# Substitutions in an antibody Fv aimed at a bacterial RNase III domain-containing protein

The target, a bacterial RNase III domain-containing protein or one domain of it: MTKIQTNELPIRSYAYIGDAVYEVFVREKTIFLVTKPDKLHNITSSVVKAEFHTELLEKIQDFLNEEEKEIVRRARNLSVTTARRTNQTLHRLSTAFEALIGYLYLNDKNRLKALFEFIEPLIDEKII

The starting antibody Fv: VH: EVQLQQSGPVLVKPGASVKISCKASGYKFTLFHMHWVRQSNGKSLEWIGRIRPRSGGTSYKHNFKDKASLTVDKSSSTAYMELHSLTSEDSAVYYCARTARFYWGQGTTLTVSS VL: QAVVTQESALTTSPGETVTLTCRSSTGAISSLSFVNWVQEKPDHLFTGLIAGITSRKPGVPARFSGSLIGDKAALTITGAQTEDEAIYFCALSYGGSAVFGGGTKLTVL

The predicted pose of the binder on its target:
Amino acid sequence: MTKIQTNELPIRSYAYIGDAVYEVFVREKTIFLVTKPDKLHNITSSVVKAEFHTELLEKIQDFLNEEEKEIVRRARNLSVTTARRTNQTLHRLSTAFEALIGYLYLNDKNRLKALFEFIEPLIDEKII
Amino acid sequence: EVQLQQSGPVLVKPGASVKISCKASGYKFTLFHMHWVRQSNGKSLEWIGRIRPRSGGTSYKHNFKDKASLTVDKSSSTAYMELHSLTSEDSAVYYCARTARFYWGQGTTLTVSS
Amino acid sequence: QAVVTQESALTTSPGETVTLTCRSSTGAISSLSFVNWVQEKPDHLFTGLIAGITSRKPGVPARFSGSLIGDKAALTITGAQTEDEAIYFCALSYGGSAVFGGGTKLTVL
Repeated sequence: MTKIQTNELPIRSYAYIGDAVYEVFVREKTIFLVTKPDKLHNITSSVVKAEFHTELLEKIQDFLNEEEKEIVRRARNLSVTTARRTNQTLHRLSTAFEALIGYLYLNDKNRLKALFEFIEPLIDEKII
Repeated sequence: EVQLQQSGPVLVKPGASVKISCKASGYKFTLFHMHWVRQSNGKSLEWIGRIRPRSGGTSYKHNFKDKASLTVDKSSSTAYMELHSLTSEDSAVYYCARTARFYWGQGTTLTVSS
Repeated sequence: QAVVTQESALTTSPGETVTLTCRSSTGAISSLSFVNWVQEKPDHLFTGLIAGITSRKPGVPARFSGSLIGDKAALTITGAQTEDEAIYFCALSYGGSAVFGGGTKLTVL
């Protein structure tokens, strides 16, 4: 098992784990807001969907440091398979947001905590 | 309905410490950040700091980092602010306010007098 | 550090439209900024009106609206009423912290 591998993973691997990490963060909040399964799904979906990832990424730009901006830049440069221009942009930006979270989860958990505390009010305004 | 009920007015001498409470009801206390703000006589509002009740994580305005200490008691849905080394310049009305729609407490008047 | 600037006082009449503004010393207020508007009435009664530049708190009358005007945040009262006489603060929030403006005293005569 080689050292330093967590800072040299492919961007898609960061996005893969980041998707799950973000989902857990959201679900820890939404499970206390509603009792009906349909409403729980709808509320959670409103803040885990690609459109909201894009909004968050836009709003956090000035919060990010150079290393984090590089992760975002690399993720935005990945090829996508969707045929629609709007869907391509959404997928790249959503992947970038997820990759940022995955990168920080693996390499700097204190920084991830700071990012989550920064975006939590944005999530709160959306689901309330 | 969301309500933030603060402790009553306090009169103390310079050098004292005080602890102000803010009891939350009408929502799950751990879901939202709690802010603390003060308004001095005839002046604008000053942000003091905020606390994330679930983790206890805090952030303070620079000039309050040695003046204020924020804590929570999750079991009673109560946020606390302790103010240290009080001077007459700390006389103000102190408020708790929740993020997401900014629900405010009724205020706690602190008077620091010799 | 950021300084948030508001008009110190404005006067309007019942039925008129009045706009209060909020400007930051550190740069333009944009769609990326969190601006909240809070109303203070007598006996230190604070009520949140607008969150996140445009989002009206439930129960706040529809005559209150938030917007961006150029590089400033704005609170517009369309058809002001005598009970709208109050002090209005804007708060610029970023990263879990906040800076308040000096407040605008609105008089409705």

Binder residues carry H: for the heavy chain or L: for the light chain and are numbered sequentially along each, while target residues have no prefix. The site is mostly helical. It spans a patch around K29, F32 and L33, another at E58 and K59, and an acidic stretch from E117 to the terminal I128, which lies in a loop.

Every structure and outcome here is a computed prediction, and none has been measured. Each candidate is built on the running best, initially the starting Fv, and compared with it.

## H:A100L

What does leucine do in place of alanine in CDR-H3?

Predicted binding is weaker. The alanine packs against D124 and I128, and its backbone hydrogen-bonds to E125. Leucine keeps that bond but loses the packing. Contacts shift elsewhere too, with H:S55 reaching E117 and L:L32 leaving K59, which suggests that the extra bulk displaces the binder.

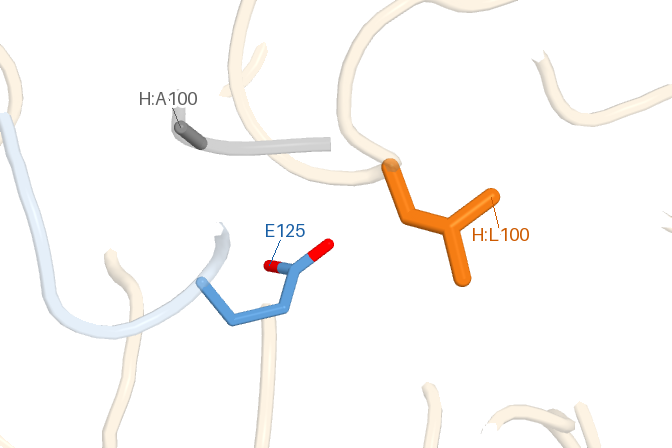
H:A100L near E125, with the old binder laid onto the new pose, the old side chain gray, the new one orange and target residues blue. Throughout, dashed lines are the polar contacts of just the one model drawn; the text follows the consensus of the predictions, so the two can differ.

## L:S55K

How does a lysine in CDR-L2 fare?

It scores above the starting Fv and becomes the running best. Serine has no lasting contact, whereas lysine hydrogen-bonds to the backbone of E125 and I128. H:R101 also gains a bond to the I128 backbone. A long, positive side chain plausibly suits the exposed oxygens at this acidic chain end.

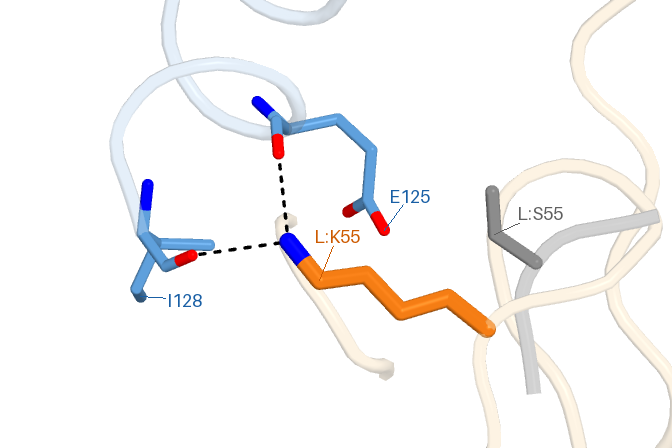
L:S55K with E125 and I128.

## H:R50F/L:G95T

What follows from phenylalanine in CDR-H2 and threonine in CDR-L3?

The calculation disfavors the pair. L:T95 packs against F118 and L122, where glycine only grazed F118. However, H:F50 cannot make arginine's salt bridge to E117, and both H:H33 and H:R52 lose their bonds to E120. The polar losses may outweigh the new packing.

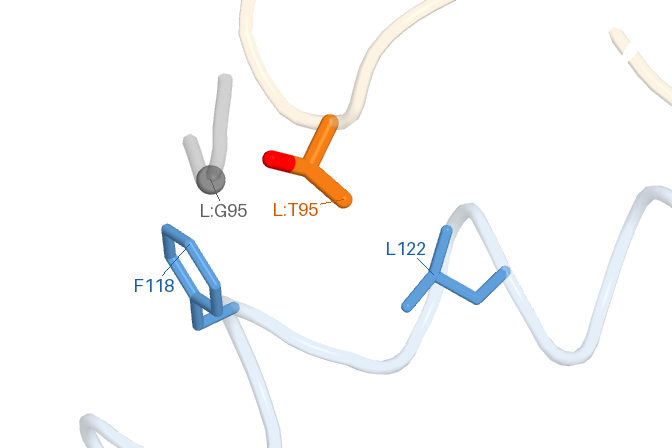
L:G95T with F118 and L122.

## H:A100K

How does lysine compare with alanine in CDR-H3?

Predicted binding is much weaker. Alanine rests against I128, but with lysine the model cannot place the binder reliably. Although the neighboring acids might seem to invite a positive charge, there is probably too little room for so long a side chain.

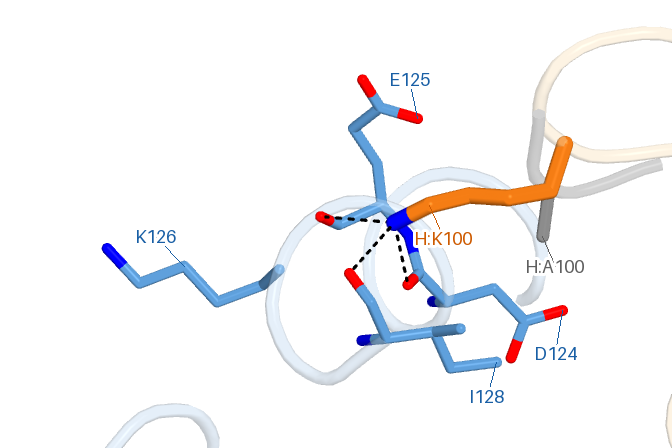
H:A100K with D124, E125, K126 and I128.

## H:L31V/H:H33S/H:R54K

What comes of changing CDR-H1 and CDR-H2 together?

The predicted effect is negative. H:V31 keeps its contacts with K29 and F32 but falls short of L33. H:S33 gives up histidine's hydrogen bond to E120 and its packing on E117 and P121. H:K54 gains a salt bridge to E28, while the H:R50 bridge to E117 and the L:K55 bond to E125 disappear. The shortened CDR-H1 side chains are plausible causes, though neither is tested alone.

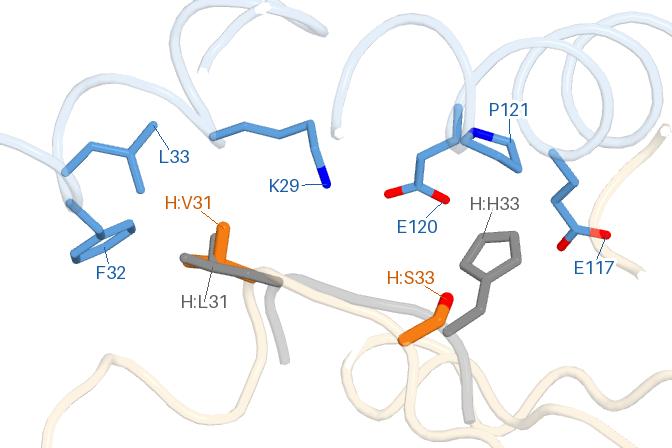
H:L31V and H:H33S with K29, F32, L33, E117, E120 and P121.

## H:K28H/L:S93N/L:A98I

How does histidine in CDR-H1 fare alongside asparagine and isoleucine in CDR-L3?

The calculation favors this candidate, and all three substitutions join the running best. H:H28 packs against the target's F32 as lysine did, L:N93 just brushes P121, and L:I98, like the alanine before it, makes no lasting target contact. These small differences do not explain the gain or show which substitution supplies it.

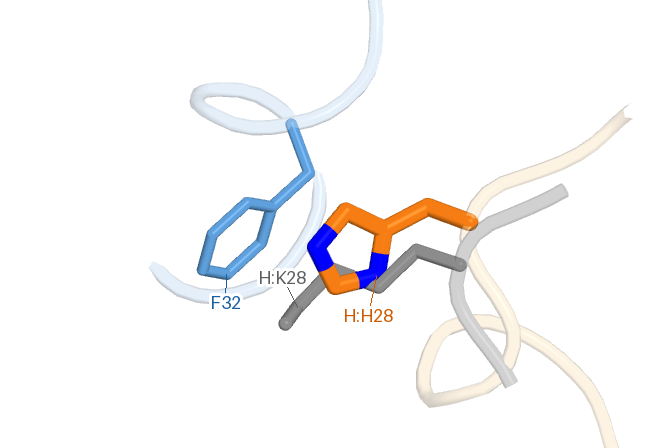
H:K28H with the target's F32.

## H:R52Y/L:F34Y

What do tyrosines in CDR-H2 and CDR-L1 do?

They score below the running best. H:Y52 hydrogen-bonds to E120 but lacks arginine's salt bridge and its packing on E117, and H:H33 loses its own bond to E120. L:Y34 keeps L122 and reaches E55 and K59, but leaves E125. Losing the charge pairing at E120 may contribute to the decline.

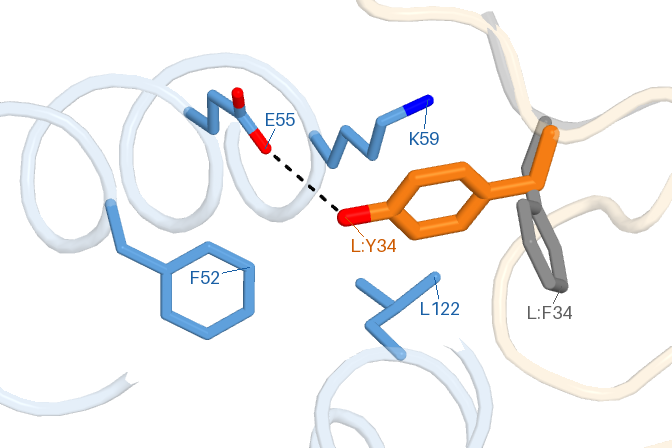
L:F34Y with F52, E55, K59 and L122, the old binder laid onto the new pose.

## L:L32V/L:F34L

What happens with smaller hydrophobic side chains in CDR-L1?

Predicted binding is stronger, and the running best takes both. L:V32 stays against K59 while letting go of E58. L:L34 retains phenylalanine's packing on L122 and E125 and adds P121. A flexible aliphatic side chain may follow this helix better than a flat ring, although the gain belongs to the pair.

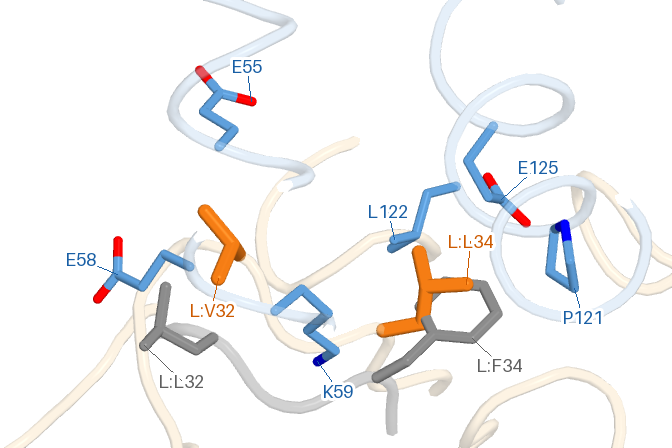
L:F34L and L:L32V with E55, E58, K59, P121, L122 and E125.

## H:L31V/H:A100L/L:S33D

How do valine in CDR-H1, leucine in CDR-H3 and aspartate in CDR-L1 combine?

The predicted effect is strongly negative, and no dependable binding pose emerges. In the running best, H:L31 covers K29, F32 and L33, H:A100 nestles against D124, E125 and I128, and L:S33 has no lasting contact. Crowding at H:100 is a likely contributor, though the other changes may add to it.

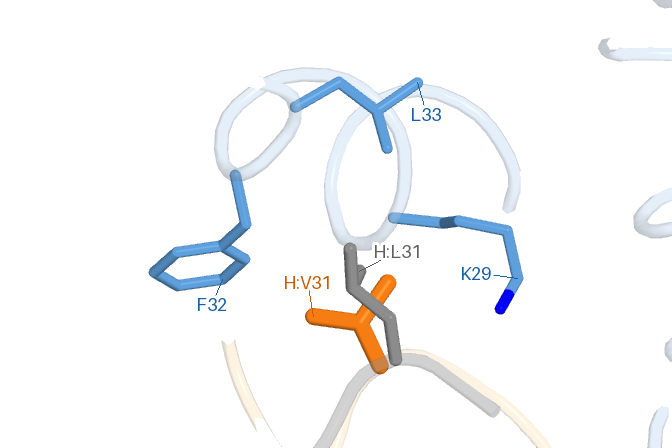
H:L31V with K29, F32 and L33.

## H:A100L/L:S30R

What about leucine in CDR-H3 with arginine in CDR-L1?

This candidate scores far below the running best, and its placement on the target is uncertain. L:S30 has no stable contact to lose, so suspicion falls mainly on disturbing the close fit of H:A100 against D124, E125 and I128.

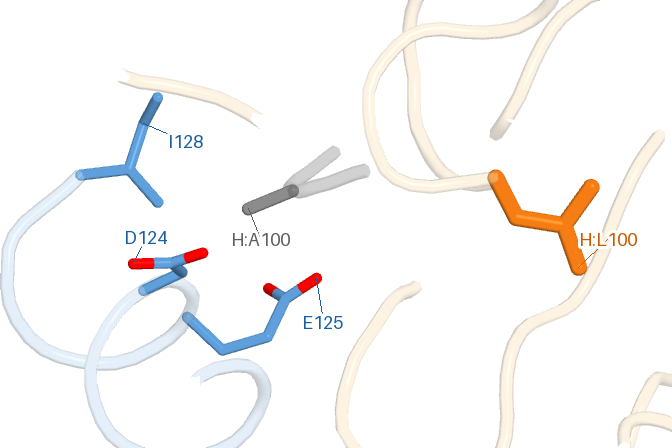
H:A100L with D124, E125 and I128, the variant laid onto the earlier design's pose.

## H:A100G

What does glycine do at this CDR-H3 position?

The calculation strongly disfavors it. Alanine's packing on D124, E125 and I128 dwindles to a faint touch on the latter two, and L:V32 loses K59. The methyl group appears to fill a small space, and removing it may also loosen the loop.

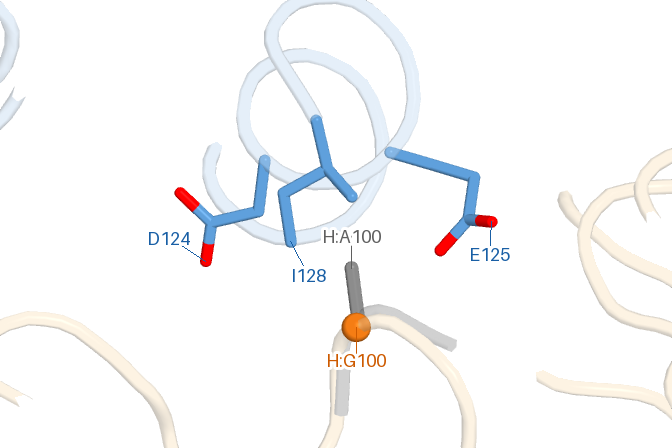
H:A100G with D124, E125 and I128.

## H:L31D/H:A100V/L:G95A

What results from aspartate in CDR-H1, valine in CDR-H3 and alanine in CDR-L3?

Predicted binding is far weaker, with no trustworthy pose. Aspartate puts a charge where leucine met the hydrophobic F32 and L33, valine adds branching in the tight space by I128, and alanine enlarges a glycine that skims E117, F118 and P121. Any of these could contribute.

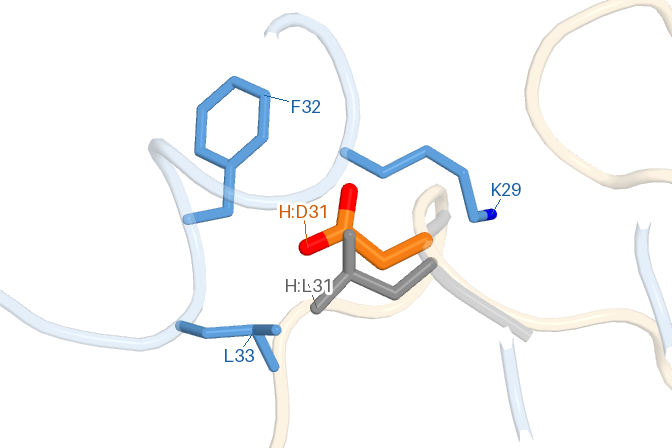
H:L31D with K29, F32 and L33, the variant laid onto the earlier design's pose.

## H:T99S/H:A100L

How do serine and leucine fare side by side in CDR-H3?

The predicted effect is sharply negative, and the model settles on no reliable arrangement. H:T99 makes no lasting target contact, and trimming it apparently does not make room for leucine where alanine meets D124, E125 and I128.

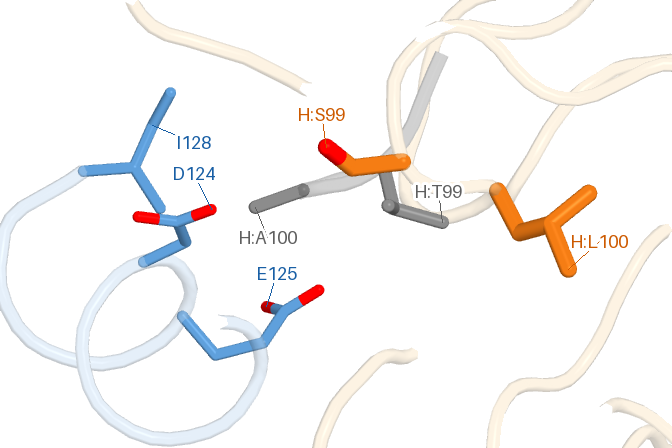
H:A100L and H:T99S with D124, E125 and I128, the variant laid onto the earlier design's pose.

## H:R54K/L:S30R/L:G96P

What do lysine in CDR-H2, arginine in CDR-L1 and proline in CDR-L3 do together?

The candidate scores about level with the running best, which stays in place. H:K54 turns a glancing contact with E28 into a salt bridge, L:R30 forms a new one with E58, and L:P96 loses glycine's light touch on P121. Salt bridges at an exposed rim may earn little because water competes for the charges.

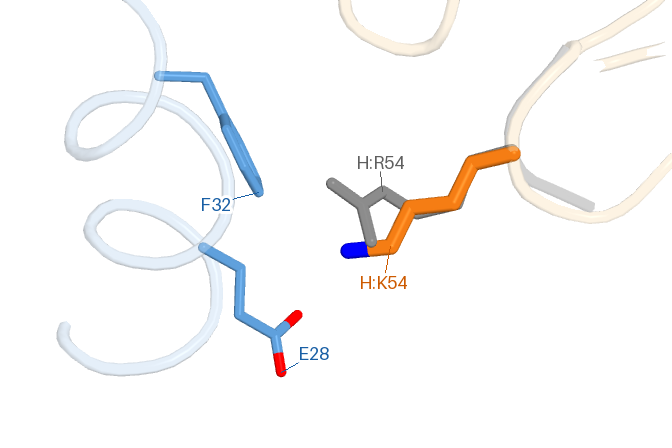
H:R54K with E28 and the target's F32.

## H:R54K/L:S30R

How do the same lysine and arginine fare without the proline?

Predicted binding is essentially unchanged, and neither is carried forward. H:K54 again pairs with E28, while L:R30 now hydrogen-bonds through backbone to K59 instead of bridging to E58. The proline therefore does not seem to have been masking a gain.

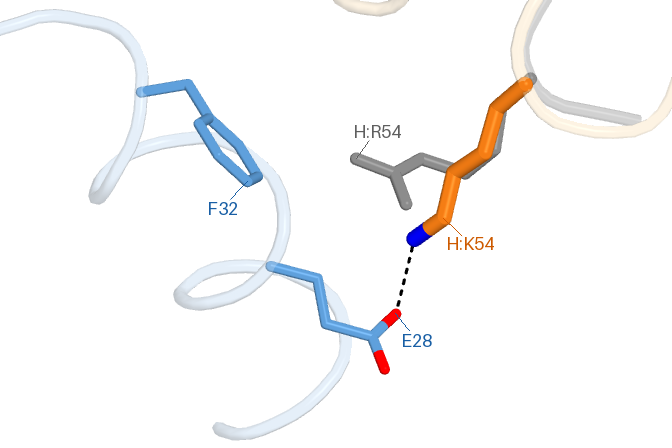
H:R54K with E28 and the target's F32.

## H:A100L

What does the CDR-H3 leucine do alone on the present running best?

It scores far lower, and no convincing pose replaces the one in which alanine packs against D124, E125 and I128. Leucine is thus enough to account for the large drops in the combinations containing it. The penalty exceeds that in the starting Fv, perhaps because the interface now fits more closely.

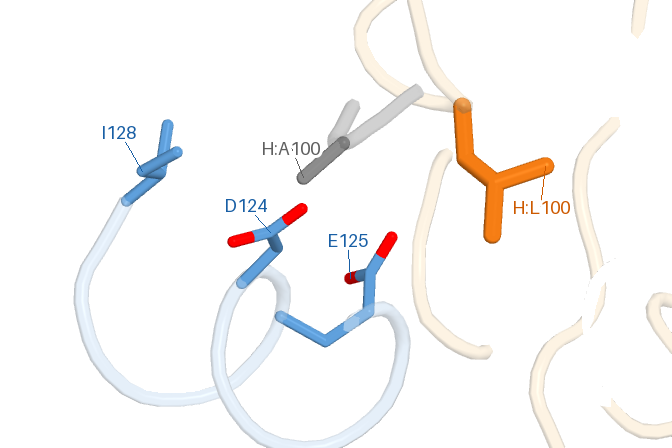
H:A100L with D124, E125 and I128.

## H:R98L/L:G52V

What follows from leucine in CDR-H3 and valine in CDR-L2?

The pair is heavily disfavored by the calculation. H:L98 loses arginine's slight contact with I128, while L:V52 packs against E125, which glycine only skimmed. Meanwhile H:H33 loses its bond to E120, L:K55 its bond to E125, and L:V32 its contact with K59. Added bulk or altered CDR-H3 support may shift the whole binder.

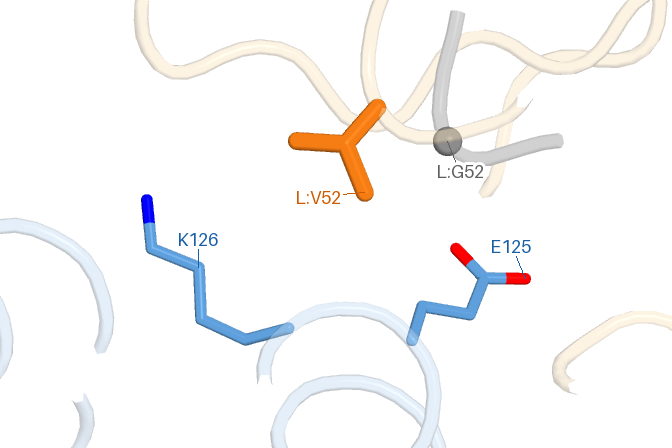
L:G52V with E125 and K126.

## The resulting design and what the target wants

The best design overall carries H:K28H/L:L32V/L:F34L/L:S55K/L:S93N/L:A98I and scores far above the start, with a confidently predicted interface.

Its sequence: VH: EVQLQQSGPVLVKPGASVKISCKASGYHFTLFHMHWVRQSNGKSLEWIGRIRPRSGGTSYKHNFKDKASLTVDKSSSTAYMELHSLTSEDSAVYYCARTARFYWGQGTTLTVSS VL: QAVVTQESALTTSPGETVTLTCRSSTGAISSVSLVNWVQEKPDHLFTGLIAGITKRKPGVPARFSGSLIGDKAALTITGAQTEDEAIYFCALNYGGSIVFGGGTKLTVL

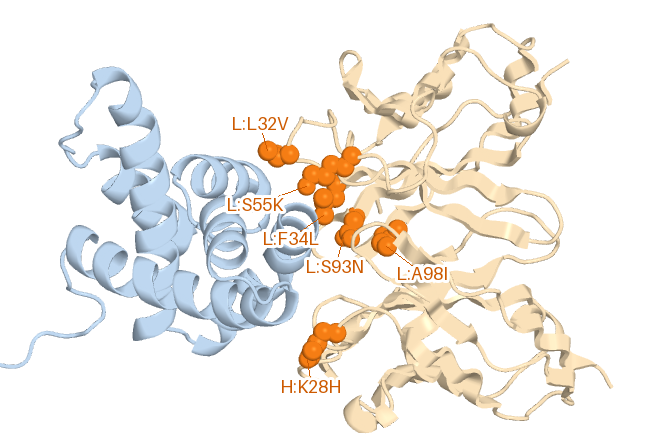
The whole final complex, with the target pale blue, the binder pale orange and side chains that differ from the start as orange spheres.

The predictions favor a close fit around the target's C-terminal end. H:100 suits alanine against D124, E125 and I128, since glycine, leucine and lysine each lower predicted binding on their own. Nearby, H:F32 packs on D124 and I128, while the long, positive L:K55 and H:R101 bond to the target's backbone.

Along the same helix, the favored design meets E120 with a hydrogen bond from H:H33 and a salt bridge from H:R52. It covers P121 and L122 with the aliphatic L:L34, and F118 with the aromatic L:Y94. On the flanks, H:L31 packs on K29, F32 and L33, H:H28 on F32, and the compact L:V32 on K59.

The calculation argues against resizing H:A100 and against combinations that shorten H:L31, remove the arginines at H:50, H:52 or H:98, or break the bonds to E120. Extra salt bridges to E28 and E58 bring no predicted gain.